# Substitutions in an antibody Fv against a Nocardia helix-turn-helix protein

The target was a helix-turn-helix DNA binding domain protein from Nocardia.

Target sequence: MIYESSRSITSSLTPEWARRSISDEEPAWELSWRPEQRFTREQARDAMELTQILSDPHSGTEGHRRAEEIAEWLGISVADAAEALYRRKLERGQS

Starting Fv, with VH and VL each numbered sequentially: VH: EVQLVQSGAEVKKPGSSVKVSCKASGGTISNYAISWVRQAPGQGLEWMGGIVPAYGTINYAQKFQGRVTITADESTSTAYMELSSLRSEDTAVYYCARSLSRGEVVPNGFGSWGQGTLVTVSS VL: NFMLTQPHSVSESPGKTVTISCTRSSGDIYLFGVYWYQQRPGSAPTTVIYRYDRRPSGVPDRFSGSIDSSSNSASLTISGLKTEDEADYYCQSPDFKPKVAVFGGGTKLTVL

The two are predicted to dock like this:
């Protein structure tokens, strides 16, 4: 489930997030696993949908078809997204 | 659609080195993963390593670490694979392949394939 | 590191449907994805499925891919089989620690 406020977008399926930067420069939204890119609010919402699909084992073929569509729209390789999410998952498992 | 054209077949003696080229046309290699994959006679596909030229990202399969060198020349849109200390079991067809999507990550999936280069290692 | 397991061979009649499986031994297949390549005898491989179900230009829509997270497997499905589909089929999936690409052992498809 995705939760959205004026400054953040989060998910029940992953600790990854999107948030609005305190900067006045647009696009203002940042994504936890892609610090080099800024997003509009609409793009950030879509980026979190992509993140949730890649974090959910039950997404199935239809979910992953949607993920490819979002990634293409955002200019993000799904392979790059998967690598970043996996690396961060491993780092969180290390205590 | 990017097309990959490889250099011609080579016959080599054990202990020597081979360098295979892979030239792209109709597209760039700069922000794409270019991989090298080999296939021994009657065998399956084996990934050797790859490069993303714009980022300088290079990864080698552990089996080939220390023997393989993968480089690229962006000005000519050409990738190269050099394998040293050749043995008879290195006899194979060597393919280059480019990812379909841009990205920084090697390894990646392959969208376009070169025609292959037969390297024969014999006395 | 991990392995990708494919059946060694499958066969089916022209016009029918065949499914080739690819099981990943470790790591979540839904995250890593699976790519499918066709190789006719004497020819270079060509890509028929890029990642989950994306078909490169020129690949007919009778080729499709799917994943099953519960069995950690992917499938290549070819409907309306043609004699030209007779080939070796390889699945491939990446790993990111270490950074490698891994191929399945290949499946020989015979169209009888």
């Amino acid at each position: 489930m995705i939760y959205e406020s004026s400054r953040s977008i989060t998910s029940s399926l992953t600790p990854e997030w999107a948030r609005r930067s305190i900067s006045d420069e647009e696009p203002a939204w940042e994504l936890s696993w892609r610090p080099e890119q800024r997003f509009t609010r609409e793009q950030a919402r879509d980026a979190m949908e992509l993140t949730q699909i890649l974090s959910d084992p039950h997404s199935g073929t239809e979910g992953h078809r949607r993920a490819e569509e979002i990634a293409e729209w955002l200019g993000i390789s799904v392979a790059d997204a998967a690598e970043a999410l996996y690396r961060r998952k491993l780092e969180r498992g290390q205590s | 659609e990017v097309q990959l054209v490889q250099s011609g077949a080579e016959v080599k003696k054990p202990g020597s080195s081979v360098k295979v080229s892979c030239k792209a046309s109709g597209g760039t290699i700069s922000n794409y993963a270019i991989s090298w994959v080999r296939q021994a006679p009657g065998q399956g596909l084996e990934w050797m390593g790859g490069i993303v030229p714009a980022y300088g990202t290079i990864n080698y399969a552990q089996k080939f670490q220390g023997r393989v060198t993968i480089t690229a020349d962006e000005s000519t849109s050409t990738a190269y694979m050099e394998l040293s200390s050749l043995r008879s079991e290195d006899t194979a067809v060597y393919y280059c392949a480019r990812s379909l999507s841009r990205g920084e990550v090697v390894p990646n999936g392959f969208g376009s394939w070169g025609q292959g280069t037969l390297v024969t290692v014999s006395s | 590191n991990f392995m990708l397991t494919q059946p060694h061979s499958v066969s089916e009649s022209p016009g029918k449907t065949v499914t080739i499986s690819c099981t990943r031994s470790s790591g979540d297949i839904y995250l890593f994805g699976v790519y499918w390549y066709q190789q006719r005898p004497g020819s270079a491989p060509t890509t028929v499925i890029y990642r989950y179900d994306r078909r490169p230009s020129g690949v007919p829509d009778r080729f499709s891919g799917s994943i099953d997270s519960s069995s950690n497997s992917a499938s290549l499905t070819i409907s309306g089989l043609k004699t030209e589909d007779e080939a070796d089929y390889y699945c491939q999936s990446p790993d990111f620690k270490p950074k490698v690409a891994v191929f399945g052992g290949g499946t020989k498809l015979t169209v009888l």

All structures and binding effects described here were predicted by computation, not measured in a laboratory.

## VL K99R

In CDR-L3, VL Lys99, which only grazed target Glu83, was replaced by arginine. The predicted grip on the target was thereby tightened, and this design became the parent sequence, the basis for further substitution. Arg99 lay against Glu83 and formed a salt bridge with it, which probably outweighed the like charge of nearby target Arg87. VL Phe96 also gained a backbone hydrogen bond to Arg87.

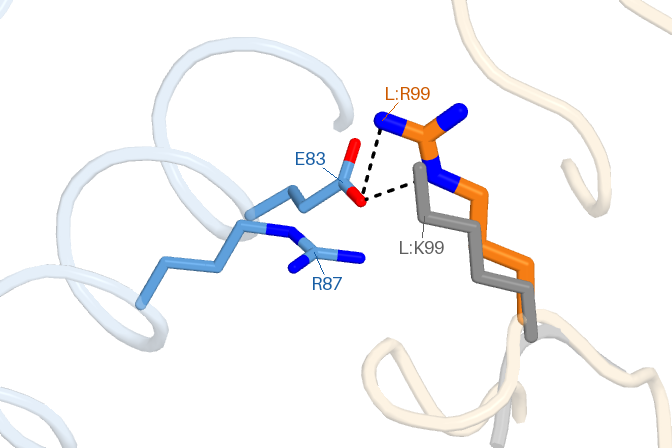
VL K99R, with the old side chain in gray, the new one in orange, and target Glu83 and Arg87 in blue. These views use one predicted model apiece and draw its polar contacts as dashes; the description keeps to bonds found in a majority of the models.

## VL K97V

The substitution K97V removed a CDR-L3 lysine in marginal contact with target Tyr86 and Leu90. Its computed effect was a tighter hold, and it was carried forward. Val97 nestled against target Tyr86 and Arg87, although VL Arg54 lost its salt bridge to target Glu68. A compact, uncharged side chain plausibly suited this aromatic and basic patch better than lysine did.

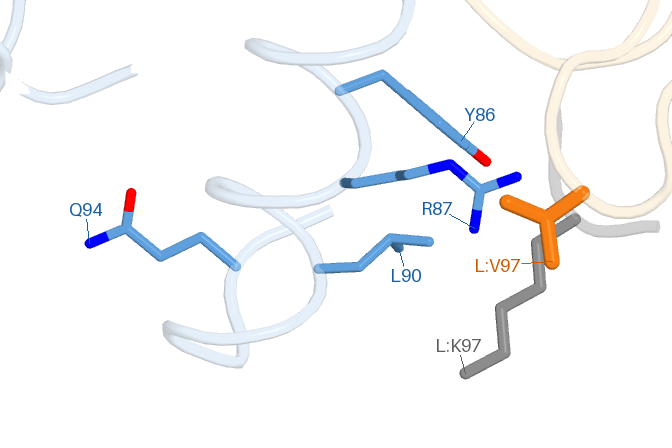
VL K97V beside target Tyr86, Arg87, Leu90 and Gln94.

## VL Y30W

VL Tyr30, in CDR-L1, rested against target Asp56, Pro57 and His64. As a variant of the parent sequence, Y30W was predicted to be about equally effective, and tyrosine was retained. Tryptophan kept a backbone hydrogen bond to His64 and spread along the target from Leu54 to Pro57, suggesting that either aromatic side chain could cover this surface.

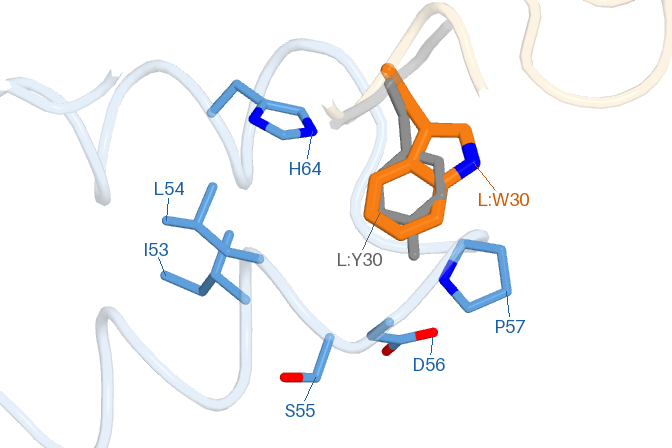
VL Y30W with target Ile53 to Pro57 and His64.

## VL L31N

VL Leu31, also in CDR-L1, made nonpolar contact with target Ala82 and Tyr86. Introducing L31N greatly decreased the predicted affinity, and leucine stayed. The variant could not be placed reliably on the target, so its contacts were unknown. One possible cause was the cost of burying a polar amide against a hydrophobic helix face.

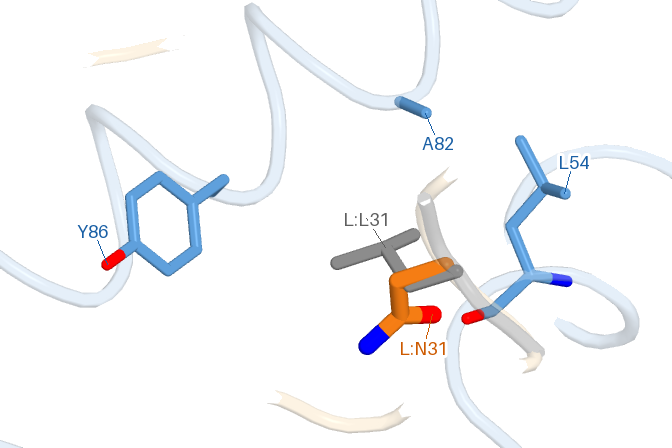
VL L31N, superimposed on the earlier design's pose, with target Leu54, Ala82 and Tyr86.

## VH V105N

Asparagine replaced VH Val105, a CDR-H3 residue that engaged target Asp80 through a backbone hydrogen bond. Modelled affinity improved, and V105N joined the parent sequence. Asn105 hydrogen-bonded to Asp80, while VH Glu104 lost a hydrogen bond to target Ser77 and VH Val106 lost contact with target Glu83. An amide was probably a better neighbor for the carboxylate than valine's methyl groups.

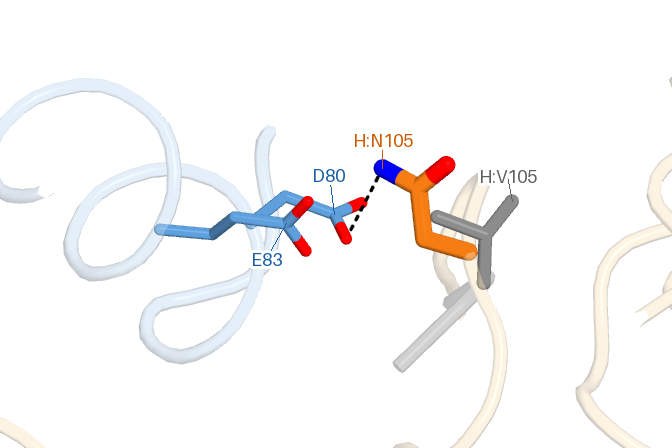
VH V105N near target Asp80 and Glu83.

## VL R99Y

The binder was next altered by R99Y, at the CDR-L3 arginine that formed a salt bridge with target Glu83. Its predicted grip was greatly loosened, and arginine was kept. Tyrosine still lay against Glu83 and hydrogen-bonded to both it and target Arg87. These neutral interactions apparently could not replace the ion pair.

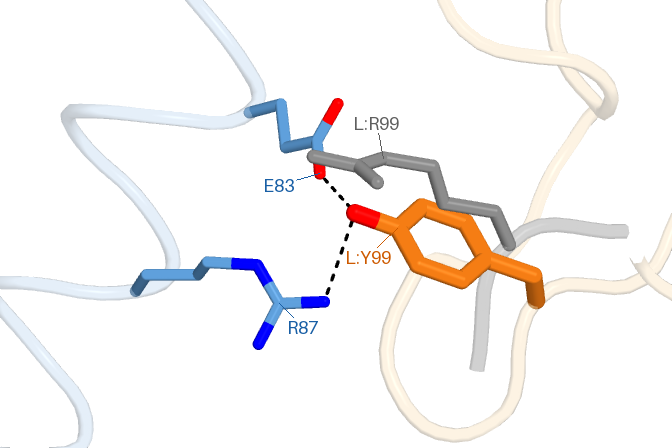
VL R99Y with target Glu83 and Arg87.

## VL Y30G

Y30G removed the side chain of VL Tyr30, which in the current parent sequence covered target Leu54, Asp56 and Pro57. The computed effect was a far looser hold, and the design was set aside. Glycine merely brushed target His64. A new contact between VL Ile67 and target Gly60 seemed a poor exchange for the surface the ring had buried.

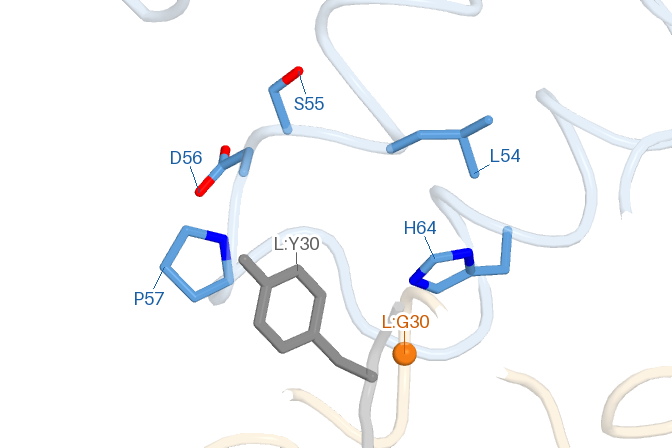
VL Y30G with target Leu54 to Pro57 and His64.

## VL Y30R

Arginine was then placed at VL position 30, where tyrosine met target Leu54, Asp56 and Pro57. This variant was predicted to be a much weaker binder than the parent sequence, which remained unchanged. No dependable binding geometry emerged, so contacts could not explain the result. A flexible, charged side chain may have been a poor stand-in for an aromatic ring.

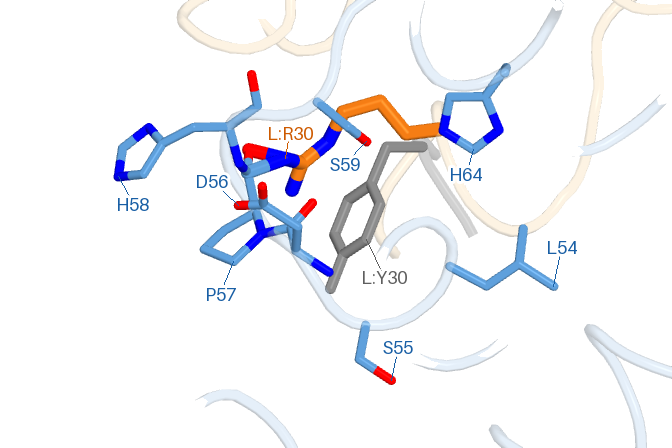
VL Y30R with target Leu54 to Ser59 and His64.

## VL F96A

VL Phe96, in CDR-L3, lay across target Ala82, Glu83 and Tyr86. Introducing F96A sharply decreased the predicted affinity, and phenylalanine was retained. Alanine still touched Glu83 and Tyr86 and kept the backbone hydrogen bond to target Arg87, but it no longer reached Ala82, and VL Val97 lost its contact with Tyr86. The ring probably both filled space against the helix and helped to position its neighbor.

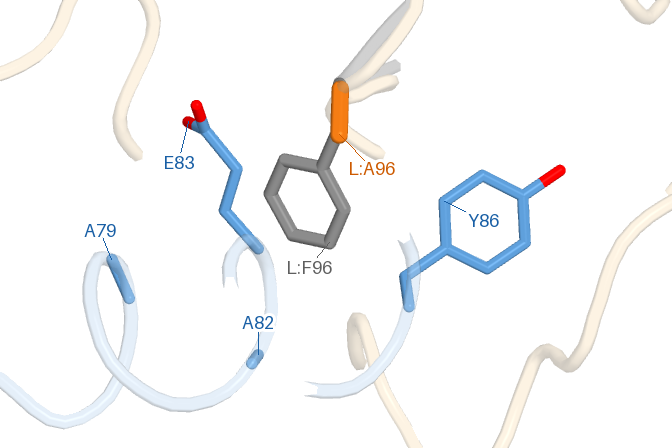
VL F96A with target Ala79, Ala82, Glu83 and Tyr86.

## VL L31F

Phenylalanine replaced VL Leu31, which sat against target Ala82 and Tyr86. Computed affinity worsened, and the substitution was not adopted. Phe31 kept the Tyr86 contact but met target Leu85 in place of Ala82. Together with the asparagine result, this suggested that the site favored a side chain that was both nonpolar and close to leucine in size and shape.

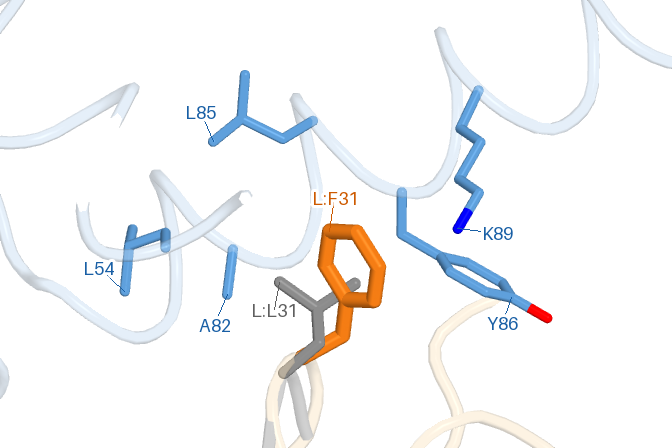
VL L31F among target Leu54, Ala82, Leu85, Tyr86 and Lys89.

## VH P107S

Serine replaced VH Pro107, a CDR-H3 residue with no persistent target contact. The predicted grip was thereby greatly tightened, and P107S entered the parent sequence. Ser107 hydrogen-bonded to target Glu83, the adjacent VH Asn108 gained hydrogen bonds to target Ser77 and Asp80, and VL Tyr30 regained contact with target His64. Besides supplying a donor, the substitution may have freed the loop from proline's backbone constraint and let it settle against the acidic helix.

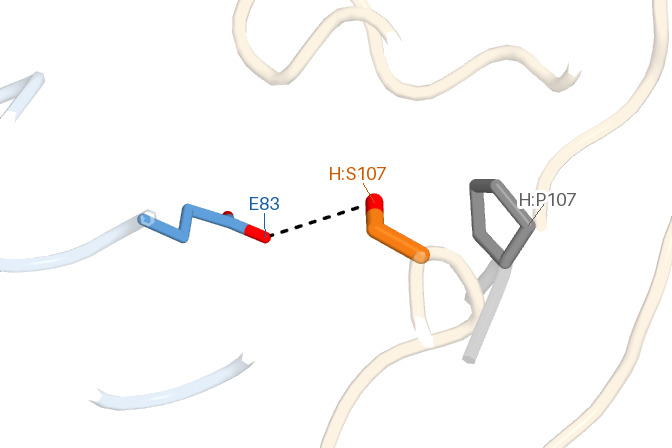
VH P107S beside target Glu83.

## VL Y52Q

Y52Q changed a CDR-L2 tyrosine that leaned on target Leu54 and His64. The modelled effect was a looser hold, so tyrosine stayed. Glutamine retained only the His64 contact, suggesting that the ring was needed to span both residues. Elsewhere, VH Glu104 lost a salt bridge to target Arg34, and VH Asn105 switched its hydrogen bond from target Asp80 to Glu83, so the cost may not have been purely local.

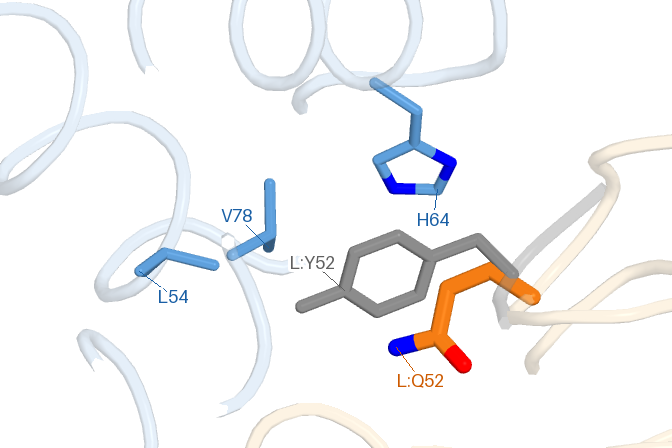
VL Y52Q with target Leu54, His64 and Val78.

## VL Y35S

VL Tyr35, in CDR-L1, made only glancing contact with target Ala79. As a variant of the parent sequence, Y35S was predicted to be a weaker binder and was dropped. Serine made no lasting contact with the target. In CDR-H3, Glu104, Asn105 and Ser107 lost their respective interactions with target Arg34, Asp80 and Glu83, although VH Asn105 gained a hydrogen bond to Glu83 and VL Asp53 a salt bridge to target Arg65. The tyrosine may have contributed indirectly, by supporting the VH loop.

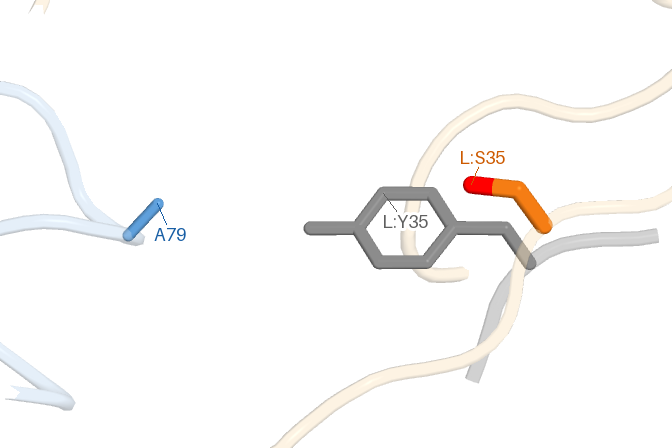
VL Y35S near target Ala79.

## VH S101Y

VH Ser101, in CDR-H3, lay just within reach of target Glu68 and Ser77. Introducing S101Y greatly decreased the computed affinity, and serine was kept. Despite its size, tyrosine found no stable partner on the target, and the same polar interactions were lost and gained as with VL Y35S. The bulky ring may have displaced the loop, though the contacts alone did not explain why this penalty was larger.

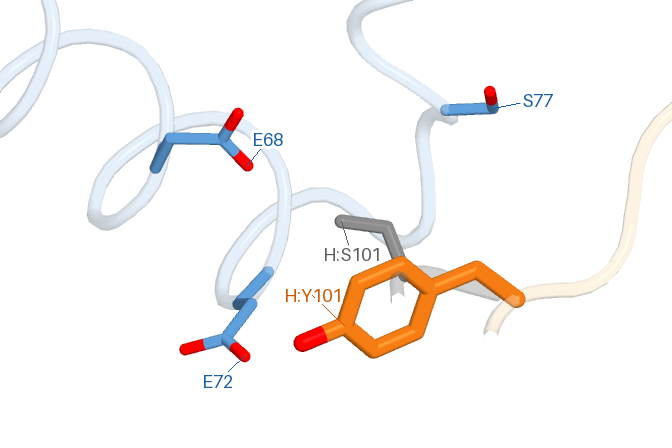
VH S101Y with target Glu68, Glu72 and Ser77.

## VH E104A

E104A shortened a CDR-H3 glutamate that formed a salt bridge with target Arg34 but also lay near the like charge of target Asp80. Predicted affinity worsened, and glutamate was retained. Alanine preserved a backbone hydrogen bond to Asp80, but the salt bridge disappeared, along with hydrogen bonds from VH Asn105, Ser107 and Asn108. Relief of the repulsion and new hydrogen bonds from VH Arg102 and Asn105 apparently did not make up the difference.

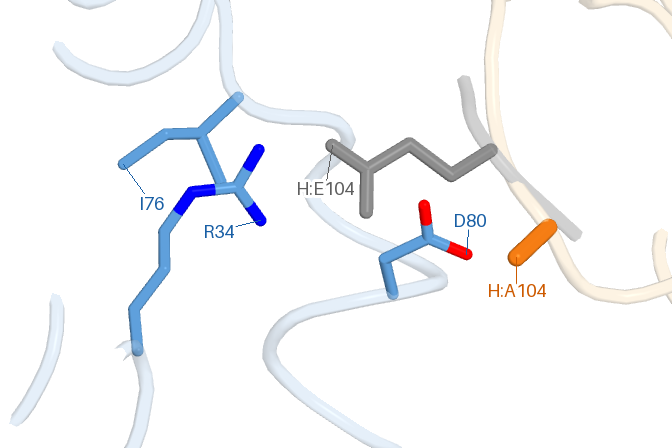
VH E104A with target Arg34, Ile76 and Asp80.

## VL Y30K

The binder was altered by Y30K, at the VL tyrosine that now covered target Leu54, Asp56, Pro57 and His64 and hydrogen-bonded to His64 and the backbone of Ile53 and Asp56. Its predicted grip was loosened, and the parent sequence stood. Lysine hydrogen-bonded to target Ser59 and the backbone of Asp56, Pro57 and Ser59, but did not reproduce the ring's packing. VL Tyr52 also lost contact with target Leu54, and VL Asp53 lost hydrogen bonds to target Thr61 and His64. Taken with the tryptophan, glycine and arginine designs, this pointed to aromatic surface as the main requirement here.

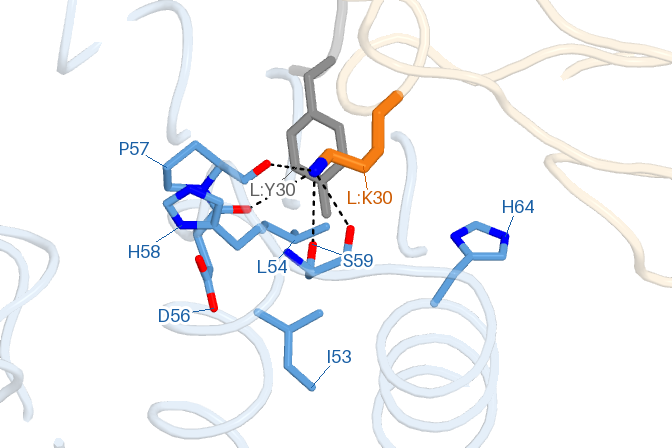
VL Y30K with target Ile53, Leu54, Asp56 to Ser59 and His64.

## VH V105N+P107S with VL K97V+K99R

The best design combined VH V105N+P107S with VL K97V+K99R. It was predicted to bind far better than the starting Fv, and its interface was modelled with confidence.

Final Fv sequence: VH: EVQLVQSGAEVKKPGSSVKVSCKASGGTISNYAISWVRQAPGQGLEWMGGIVPAYGTINYAQKFQGRVTITADESTSTAYMELSSLRSEDTAVYYCARSLSRGENVSNGFGSWGQGTLVTVSS VL: NFMLTQPHSVSESPGKTVTISCTRSSGDIYLFGVYWYQQRPGSAPTTVIYRYDRRPSGVPDRFSGSIDSSSNSASLTISGLKTEDEADYYCQSPDFVPRVAVFGGGTKLTVL

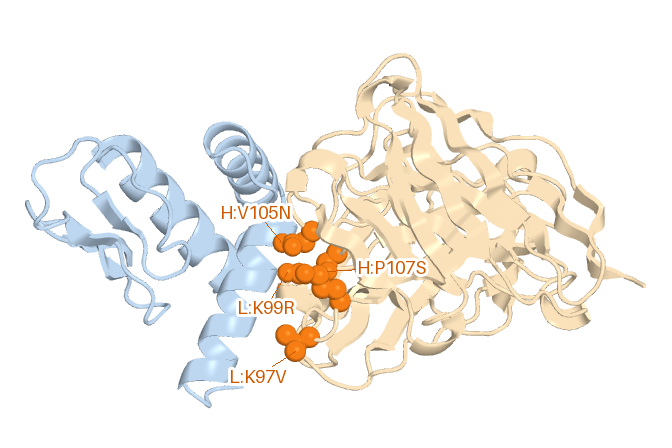
The whole final complex, with the target in pale blue, the binder in pale orange, and the side chains that differ from the start as orange spheres.

## What the predictions favored

Along the target helix bearing Ala82, Tyr86 and Leu90, the predictions favored a nonpolar cluster of VL Leu31, Phe32, Phe96 and Val97, with a medium aliphatic side chain at 31, a large ring at 96 and a compact, uncharged residue at 97. The patch around target Leu54, Pro57 and His64 was best served by aromatic residues: tyrosine or tryptophan at VL 30 and tyrosine at VL 52.

The acidic face at target Asp80 and Glu83 favored arginine at VL 99 and small hydrogen-bond donors in CDR-H3, namely Asn105, Ser107 and Asn108, while VH Glu104 complemented target Arg34.

The predictions argued against removing the rings at VL 30, 52 or 96, placing a polar or bulkier residue at VL 31, or giving up the charges at VL 99 and VH 104. They also favored leaving VL Tyr35 large and VH Ser101 small: although both hardly touched the target, changing either disturbed the modelled polar contacts of CDR-H3.